# Nanobody substitutions against a putative small secreted protein from Abyssicoccus albus

Target sequence: MNKKWIIIGSTVLASLLLTRSVATFIDQEQNELHAFKALKKVKAEFSEYTDAYIIYKTEKESHLGVTQKIYTGEISTDSKRYLFKVNATTLEIISITEQ

Starting nanobody, numbered sequentially along the chain: QVQLVESGGGLVQAGGSLRLSCTASGYTGPADVMAWYRQAPGKERELVAAINPDGGTYYADSVKGRFTISRDNTKNTVSLQMDSLKPEDTAVYYCNAIFITRGRRMIGEFWGQGTQVTVSS

Structure prediction before any mutation:
């Protein structure tokens, strides 16, 4: 069977069984999966949303003298747009701010 | 701005058929994954069927052999042919699309507003 599926974190979509690949390919997929887990945590704070995205490249942000890696993204409801930040190491939500 | 527009829901007798359609607009490339979910009153939203860009499909066990998912990448349209419908298939059906843009390093997920399917005895 030559079907391929994109594995998107904890989603119940049919699994894409990515065969073990070269290190660079595996690293890229792990980054995408980790970011998707962060997005899922943010989505859980909303009863309904129309769209959501996350930038899977982390940024560094200093807060009170502590530097941490973060994910940023946006989630939208019918009438409002929210910018979020998530700690990329702990997956704790740092902020969700209405735009 | 990506928008998903569903159509094709309605009231149908048990044993009947319906075809759902969903078109994604506001994006120039095809979605990476398109899917149908459903949610019955008092239940959690569940995945019904999914299709990836190369045509590979997934079906929930409860709909295998009765439902067929297909996509048209040139129109960014996903369809769900629902045959041999049962009262248990009654739900709001939601279109879902996931886009992965490697250049912007972004994963986006979008939902339609939902379309009601009611299967009567």

All structures here were computed, and every outcome reflects a predicted interface rather than a measured affinity.

## Trial 1: M106->N and F110->N

The CDR3 substitutions M106->N and F110->N weakened predicted binding. They exchanged two hydrophobic side chains for small polar amides. Neither the starting nanobody nor the variant could be placed reliably on the target, so contacts offered no explanation. The starting design remained the parent sequence.

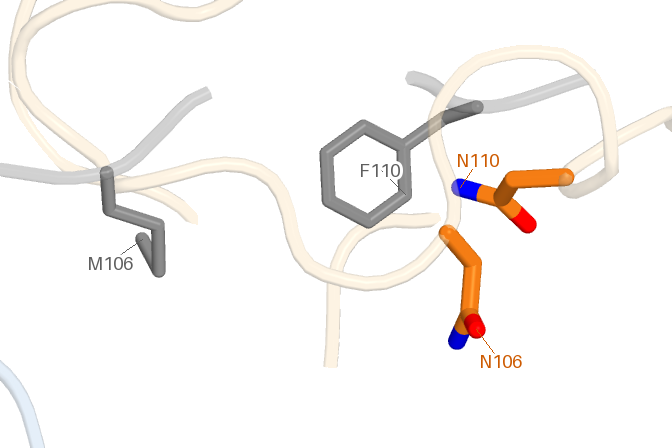
M106->N and F110->N, with the old binder overlaid on the new pose, old side chains gray and new ones orange; target residues, blue in these close-ups, are too distant to appear. The close-ups each come from a single predicted structure, whose polar contacts are dashed; the discussion ignores those that don't recur across predictions.

## Trial 2: I98->L and I107->W

A variant carrying I98->L and I107->W, both in CDR3, was predicted to bind more weakly. One substitution moved a branch point and the other introduced a large aromatic ring. The binding pose was still uncertain, and the decline could not be assigned to either. Both were discarded.

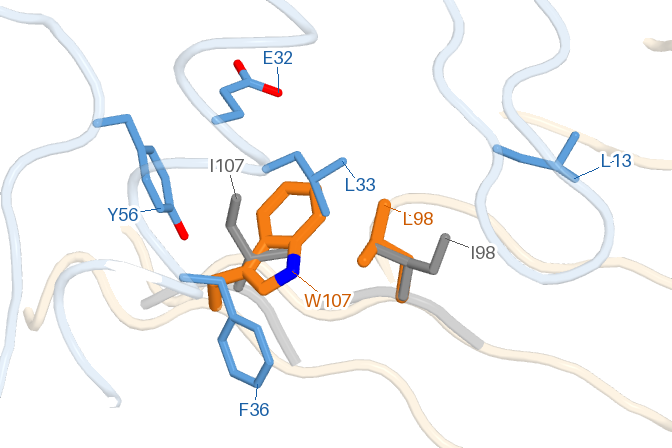
I98->L and I107->W near target L13, E32, L33, F36 and Y56, with the old binder overlaid on the new pose.

## Trial 3: D32->G

With D32->G in CDR1, predicted binding was stronger. A well-defined pose emerged, in which the new glycine only grazed target F25. So light a contact seemed unlikely to explain the gain. More plausibly, removing the carboxylate spared the binder an unfavorable charge near a hydrophobic residue, or glycine let the loop adjust. This variant became the parent sequence.

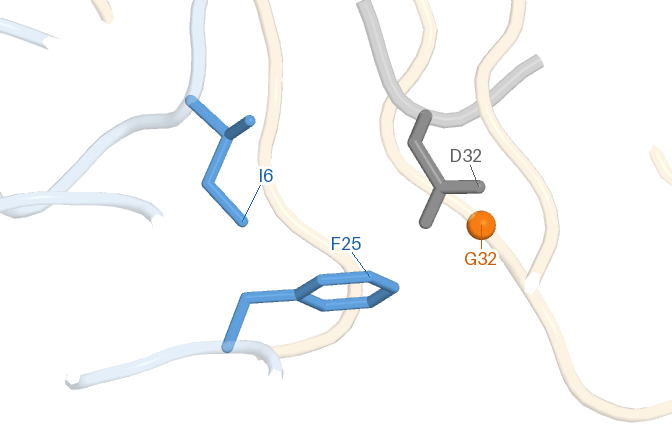
D32->G with target I6 and F25.

## Trial 4: Y58->V and I107->W

Combining Y58->V in CDR2 with I107->W in CDR3 was expected to reduce affinity sharply. In the parent sequence, Y58 lay against target W5. Binder I107 nestled among target E32, F36, I54 and Y56, and its backbone hydrogen-bonded to that of I54. The variant had no reliable pose. Crowding at that site, loss of the tyrosine ring, or both may have been responsible, and the pair was rejected.

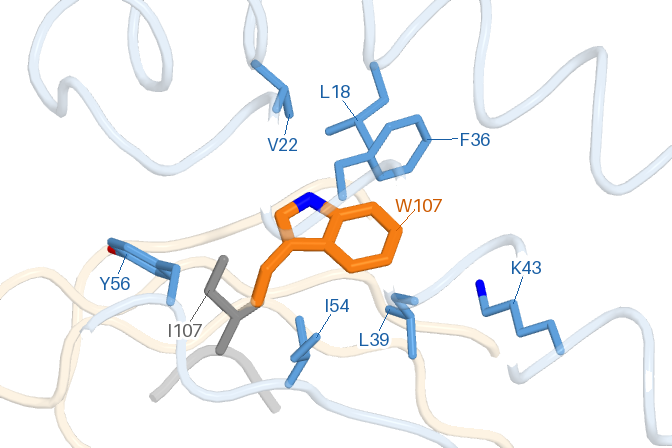
I107->W among target L18, V22, F36, L39, K43, I54 and Y56.

## Trial 5: R102->N and R105->D

Predicted binding was weaker after the CDR3 substitutions R102->N and R105->D. Binder R102 had formed a salt bridge with target E32, while R105 had rested against target Y56 and K57 and made a backbone hydrogen bond with Y56. Asparagine could not supply the salt bridge, and aspartate offered little packing surface. Either might explain why the pose became uncertain. Both arginines were retained.

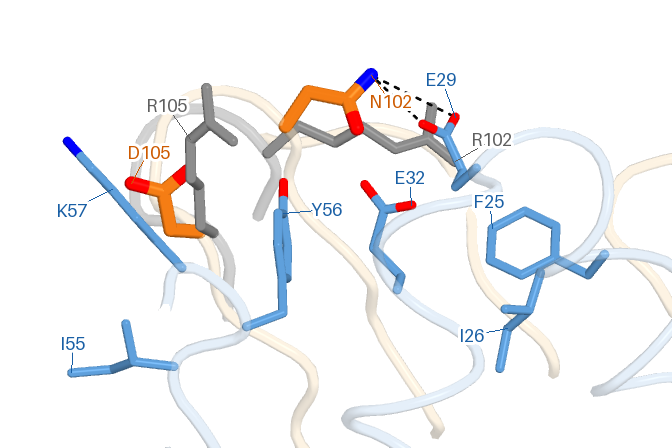
R102->N and R105->D near target E29, E32, I55, Y56 and K57.

## Trial 6: G56->W

G56->W in CDR2 left predicted binding essentially unchanged. The glycine had no consistent contact with the target, whereas tryptophan reached target L17 and S21. However, the pose shifted and binder I98 lost its packing against target F36. The gain and loss may have cancelled, and the parent sequence was kept.

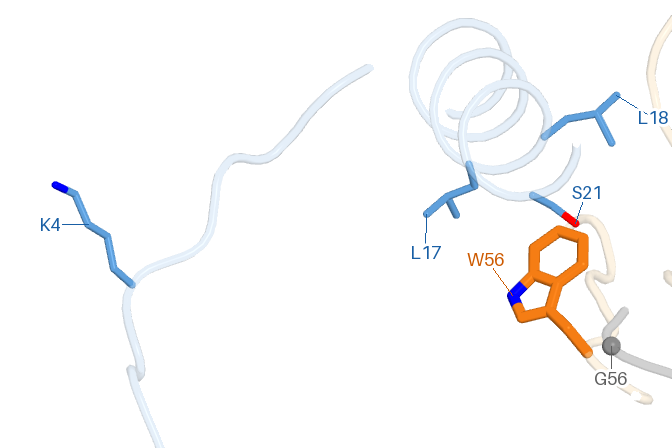
G56->W with target K4, L17, L18 and S21.

## Trial 7: M106->L

The CDR3 variant M106->L was predicted to bind more weakly. Methionine had lain against Y53 on the target's strand, but with leucine no dependable pose was obtained. As both residues are hydrophobic, shape was the likelier cause: a flexible, unbranched chain may fit against the ring where a branched one cannot. M106 stayed.

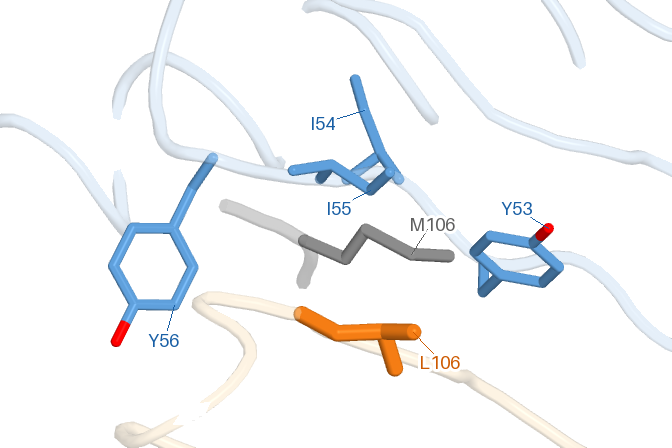
M106->L beside target Y53, I54, I55 and Y56.

## Trial 8: F110->L

Affinity was expected to stay about the same with F110->L in CDR3. Leucine packed against target D51 as phenylalanine had, suggesting that this contact did not require an aromatic ring. The pose moved, separating binder V33 from target F25 and binder I107 from target E32. The substitution was not adopted.

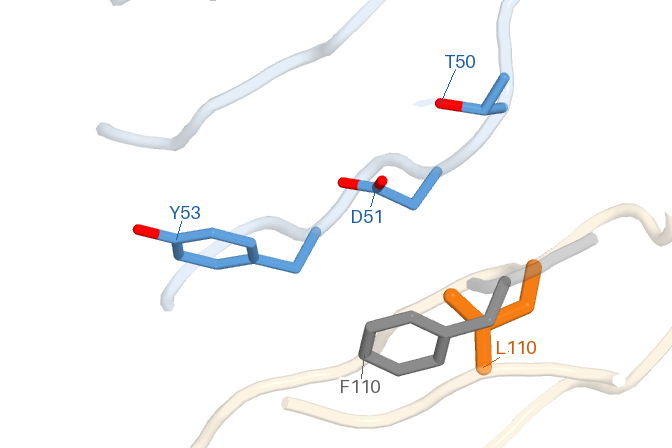
F110->L beside target T50, D51 and Y53.

## Trial 9: G56->K

G56->K in CDR2 was expected to enhance affinity. Neither glycine nor lysine touched the target consistently, so direct contacts did not explain the result. Since tryptophan had been neutral here, simply replacing glycine appeared insufficient, and an indirect effect of the charge was one possibility. K56 entered the parent sequence.

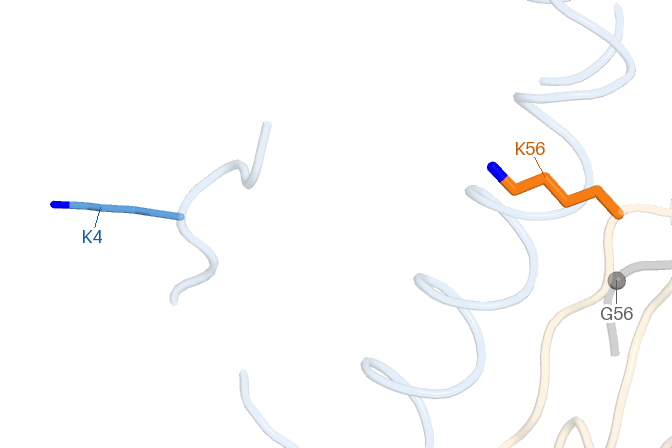
G56->K with target K4.

## Trial 10: N52->S and R105->I

Together, N52->S in CDR2 and R105->I in CDR3 made predicted binding much weaker. Binder N52 had hydrogen-bonded to target T24. R105 had held its packing and backbone bond at target Y56, although its positive charge lay close to that of target K57. Isoleucine removed this charge, yet the variant could not be placed with confidence. Serine may have been too short for the hydrogen bond, or the β-branched isoleucine poorly shaped for the site. Neither was kept.

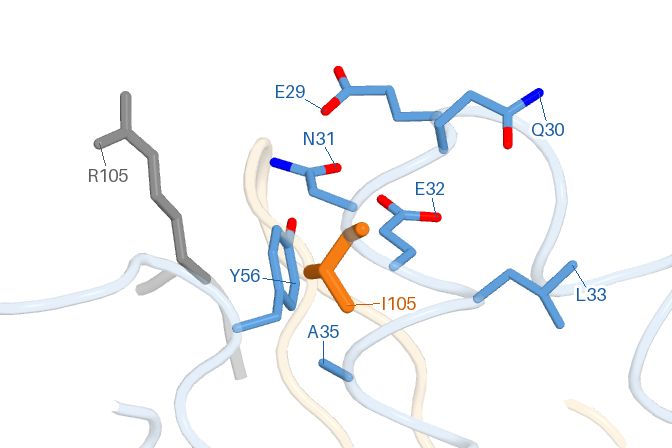
R105->I near target E29, E32, L33, A35 and Y56, with the variant overlaid on the earlier design's pose.

## Trial 11: A31->V

The nanobody was predicted to bind far more weakly with A31->V in CDR1. Alanine had only brushed target F25, and with valine the pose was no longer well defined. That slight contact did not account for so large an effect, although the added branching may have disturbed the loop next to binder G32. Alanine was retained.

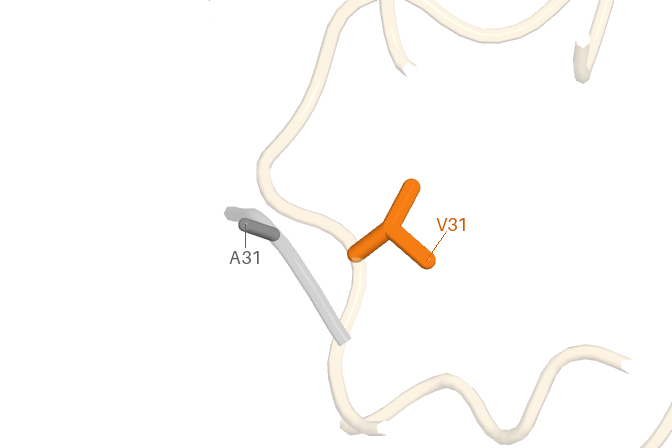
A31->V, with no target residue near enough to be drawn.

## Trial 12: I107->L

I107->L in CDR3 was expected to reduce affinity. Isoleucine had fitted among target E32, F36, I54 and Y56 while pairing its backbone with I54; leucine gave no trustworthy pose. The two residues are isomers, which suggested that the site was sensitive to shape. The β-branch of isoleucine may also have favored the extended backbone needed for strand pairing. The parent sequence stood.

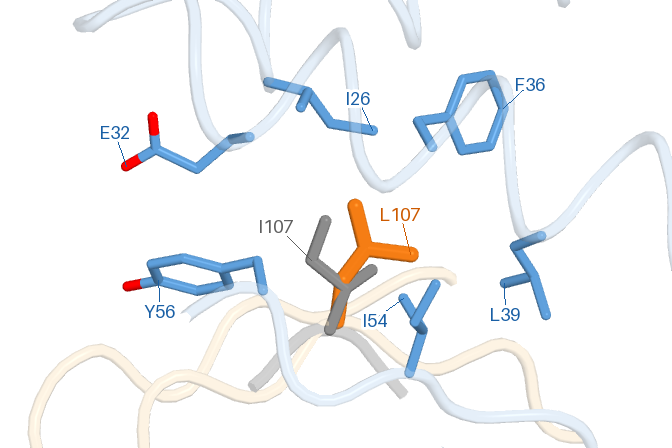
I107->L among target I26, E32, F36, L39, I54 and Y56.

## Trial 13: G108->V

The CDR3 variant G108->V was predicted to bind more tightly. Glycine had made only glancing contact with target A52 and Y53, whereas valine packed against Y53. Binder N52 also gained a hydrogen bond to the backbone of target S21, and I107 reached target A35, although I98 lost contact with target V22. A side chain here probably added surface and steadied CDR3 along the target's strand. V108 was carried forward.

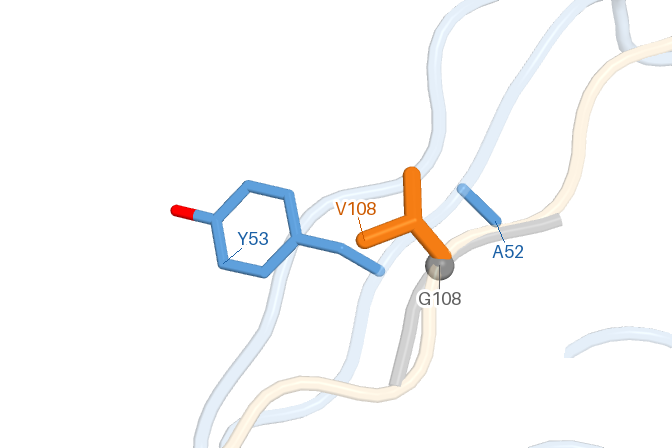
G108->V beside target A52 and Y53.

## Trial 14: T101->D and V108->A

Predicted binding strengthened with T101->D and V108->A in CDR3. Threonine had skimmed target Y56, while aspartate had no lasting contact. Alanine gave up valine's packing and only lightly touched target A52 and Y53. The binder's new contacts with target S21 and A35 disappeared, but M106 now packed against target I55. Alanine may have restrained the backbone while letting its neighbors settle, or aspartate may have acted within the loop. Their contributions could not be separated, and both joined the parent sequence.

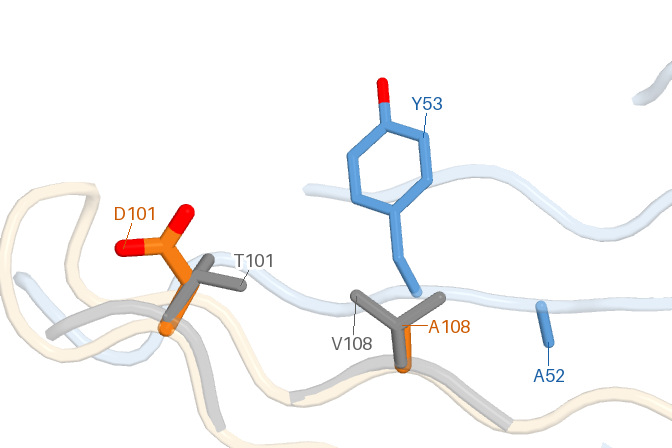
T101->D and V108->A, with target A52 and Y53.

## Trial 15: R105->F

R105->F in CDR3 was expected to enhance affinity. Phenylalanine preserved the backbone hydrogen bond with target Y56 and the packing against Y56 and K57, without placing a positive charge beside the lysine. The pose shifted, and binder P53, Y58 and I100 lost contact with target F25, S21 and I26, respectively.

The benefit probably came from relieving repulsion while keeping a broad packing surface. Aspartate and isoleucine had also removed the positive charge but offered less surface, though each had been tested alongside another substitution. F105 was adopted.

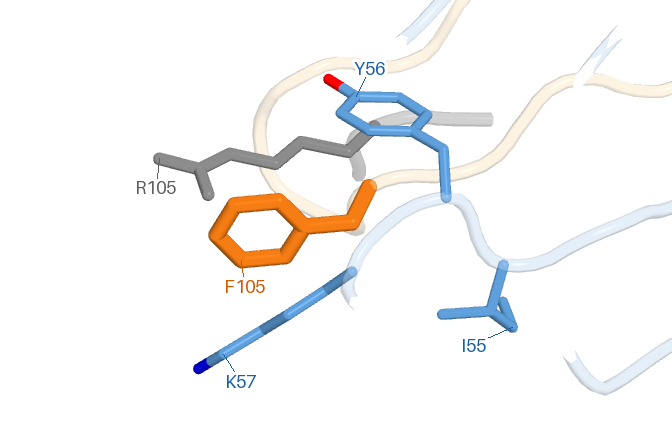
R105->F beside target I55, Y56 and K57.

## Trial 16: Y58->Q

Y58->Q in CDR2 made little difference to predicted binding. By this stage the tyrosine only grazed target L16; in a shifted pose, glutamine lay against target F25 instead. Exchanging one peripheral contact for another apparently mattered little, and the parent sequence was unchanged.

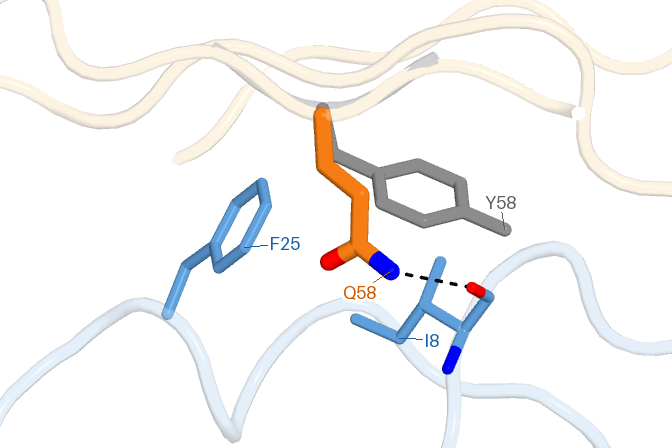
Y58->Q with target I8 and F25, the old binder overlaid on the new pose.

## Trial 17: I100->Y

With I100->Y in CDR3, the nanobody was predicted to bind more weakly. Tyrosine kept isoleucine's packing against target E32, extended it to I26 and Q28, and hydrogen-bonded to Q28. The pose also shifted, bringing binder A50 against target F25. These added contacts did not explain the decline, though the larger ring may have pushed the binder into a less favorable position. I100 was kept.

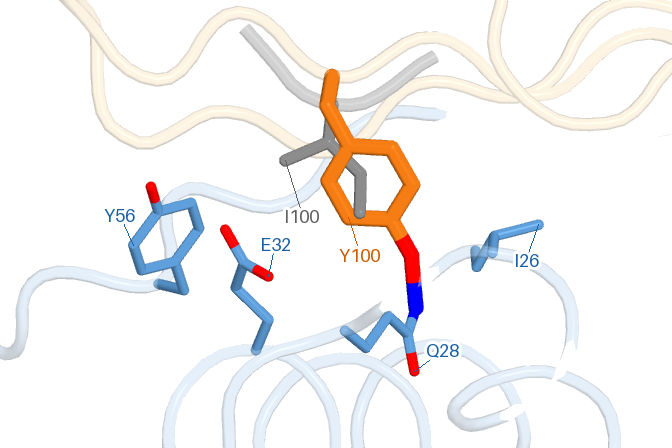
I100->Y among target I26, Q28, E32 and Y56.

## Trial 18: I107->W

Introduced alone, I107->W in CDR3 weakened predicted binding. Tryptophan retained the contacts with target F36 and I54, including the backbone bond, but traded E32 and Y56 for A23, L39 and a hydrogen bond to Q28. As the pose moved, binder V33 and L47 met target V22 and binder A50 met target F25, while I98 lost target F36. The bulky ring seemed to displace CDR3 from a site that suited isoleucine's shape, consistent with the earlier tryptophan and leucine variants. It was rejected.

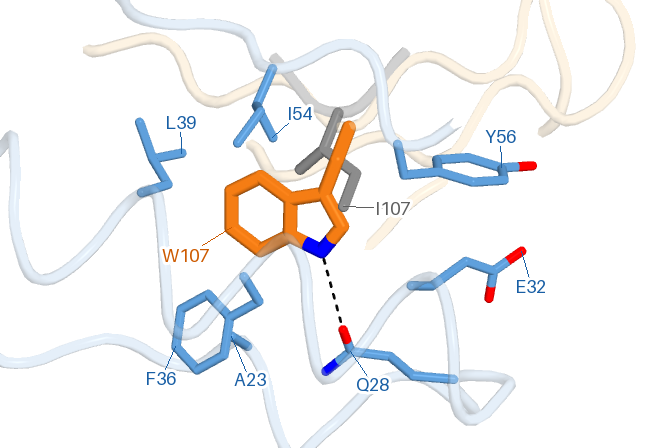
I107->W among target A23, Q28, E32, F36, L39, I54 and Y56.

## Trial 19: Y58->I

Predicted binding was about the same with Y58->I in CDR2. The tyrosine's light touch on target L16 gave way to packing against target F25, which binder A50 also reached in the altered pose. As with glutamine, this suggested a tolerant position. Valine had been tested only with I107->W, so that decline did not establish a need for tyrosine. The substitution was not retained.

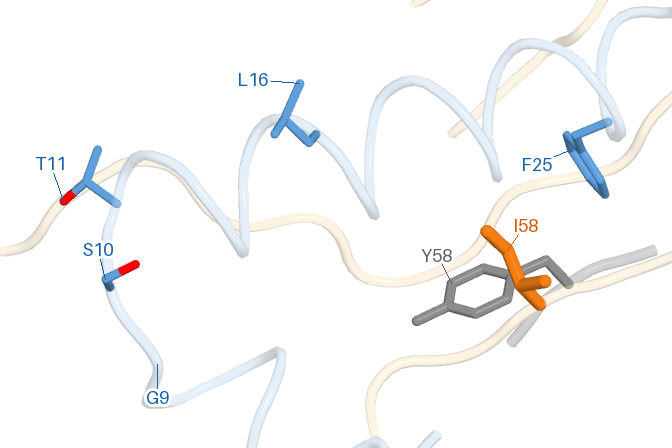
Y58->I near target G9, S10, T11, L16 and F25.

## The resulting design and the target's preferences

The best design, from trial 15, differed from the start by D32->G, G56->K, T101->D, R105->F and G108->A. It was predicted to bind far more tightly than the starting nanobody, through a confidently modelled interface.

Final sequence: QVQLVESGGGLVQAGGSLRLSCTASGYTGPAGVMAWYRQAPGKERELVAAINPDGKTYYADSVKGRFTISRDNTKNTVSLQMDSLKPEDTAVYYCNAIFIDRGRFMIAEFWGQGTQVTVSS

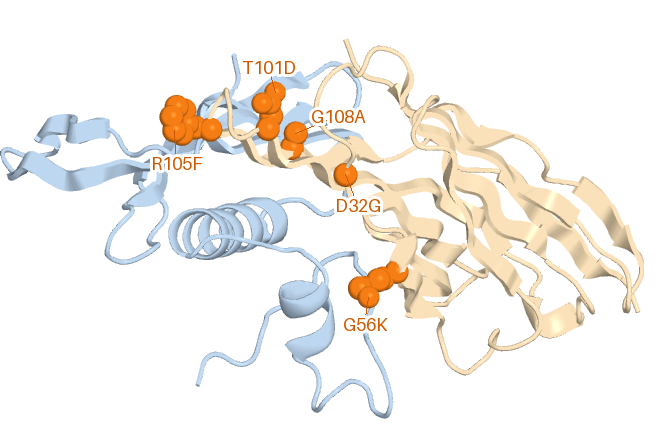
The final complex, with the target pale blue, the binder pale orange and side chains differing from the start shown as orange spheres.

CDR3 and the adjoining framework residue W111 carried the interface. Binder F105, I107, E109 and W111 made backbone hydrogen bonds with target Y56, I54, A52 and T50, respectively, running antiparallel to the target's strand. E109 also formed a salt bridge with target K43, and both E109 and W111 packed against and hydrogen-bonded to target Y49; neither was varied. On the target's helix, F36 met binder I98 and I107, and E32 met I100, R102 and I107.

Along this site, the predictions favored isoleucine at binder positions 100 and 107, flexible methionine at 106 against target Y53 and I55, and an uncharged aromatic residue at 105 beside target Y56 and K57. They supported a small side chain at 108 and were consistent with keeping a positive charge at 102 for target E32. Phenylalanine or leucine served at 110, against target D51. Elsewhere in the binder, they favored alanine at 31, glycine at 32 and lysine at 56, while position 58 was permissive.

The predictions disfavored large aromatic rings at 100 and 107, leucine at 106 or 107, valine at 31, and a positive charge beside target K57. Overall, they favored preserving the fit of CDR3 along the target's strand over adding contacts at its margins.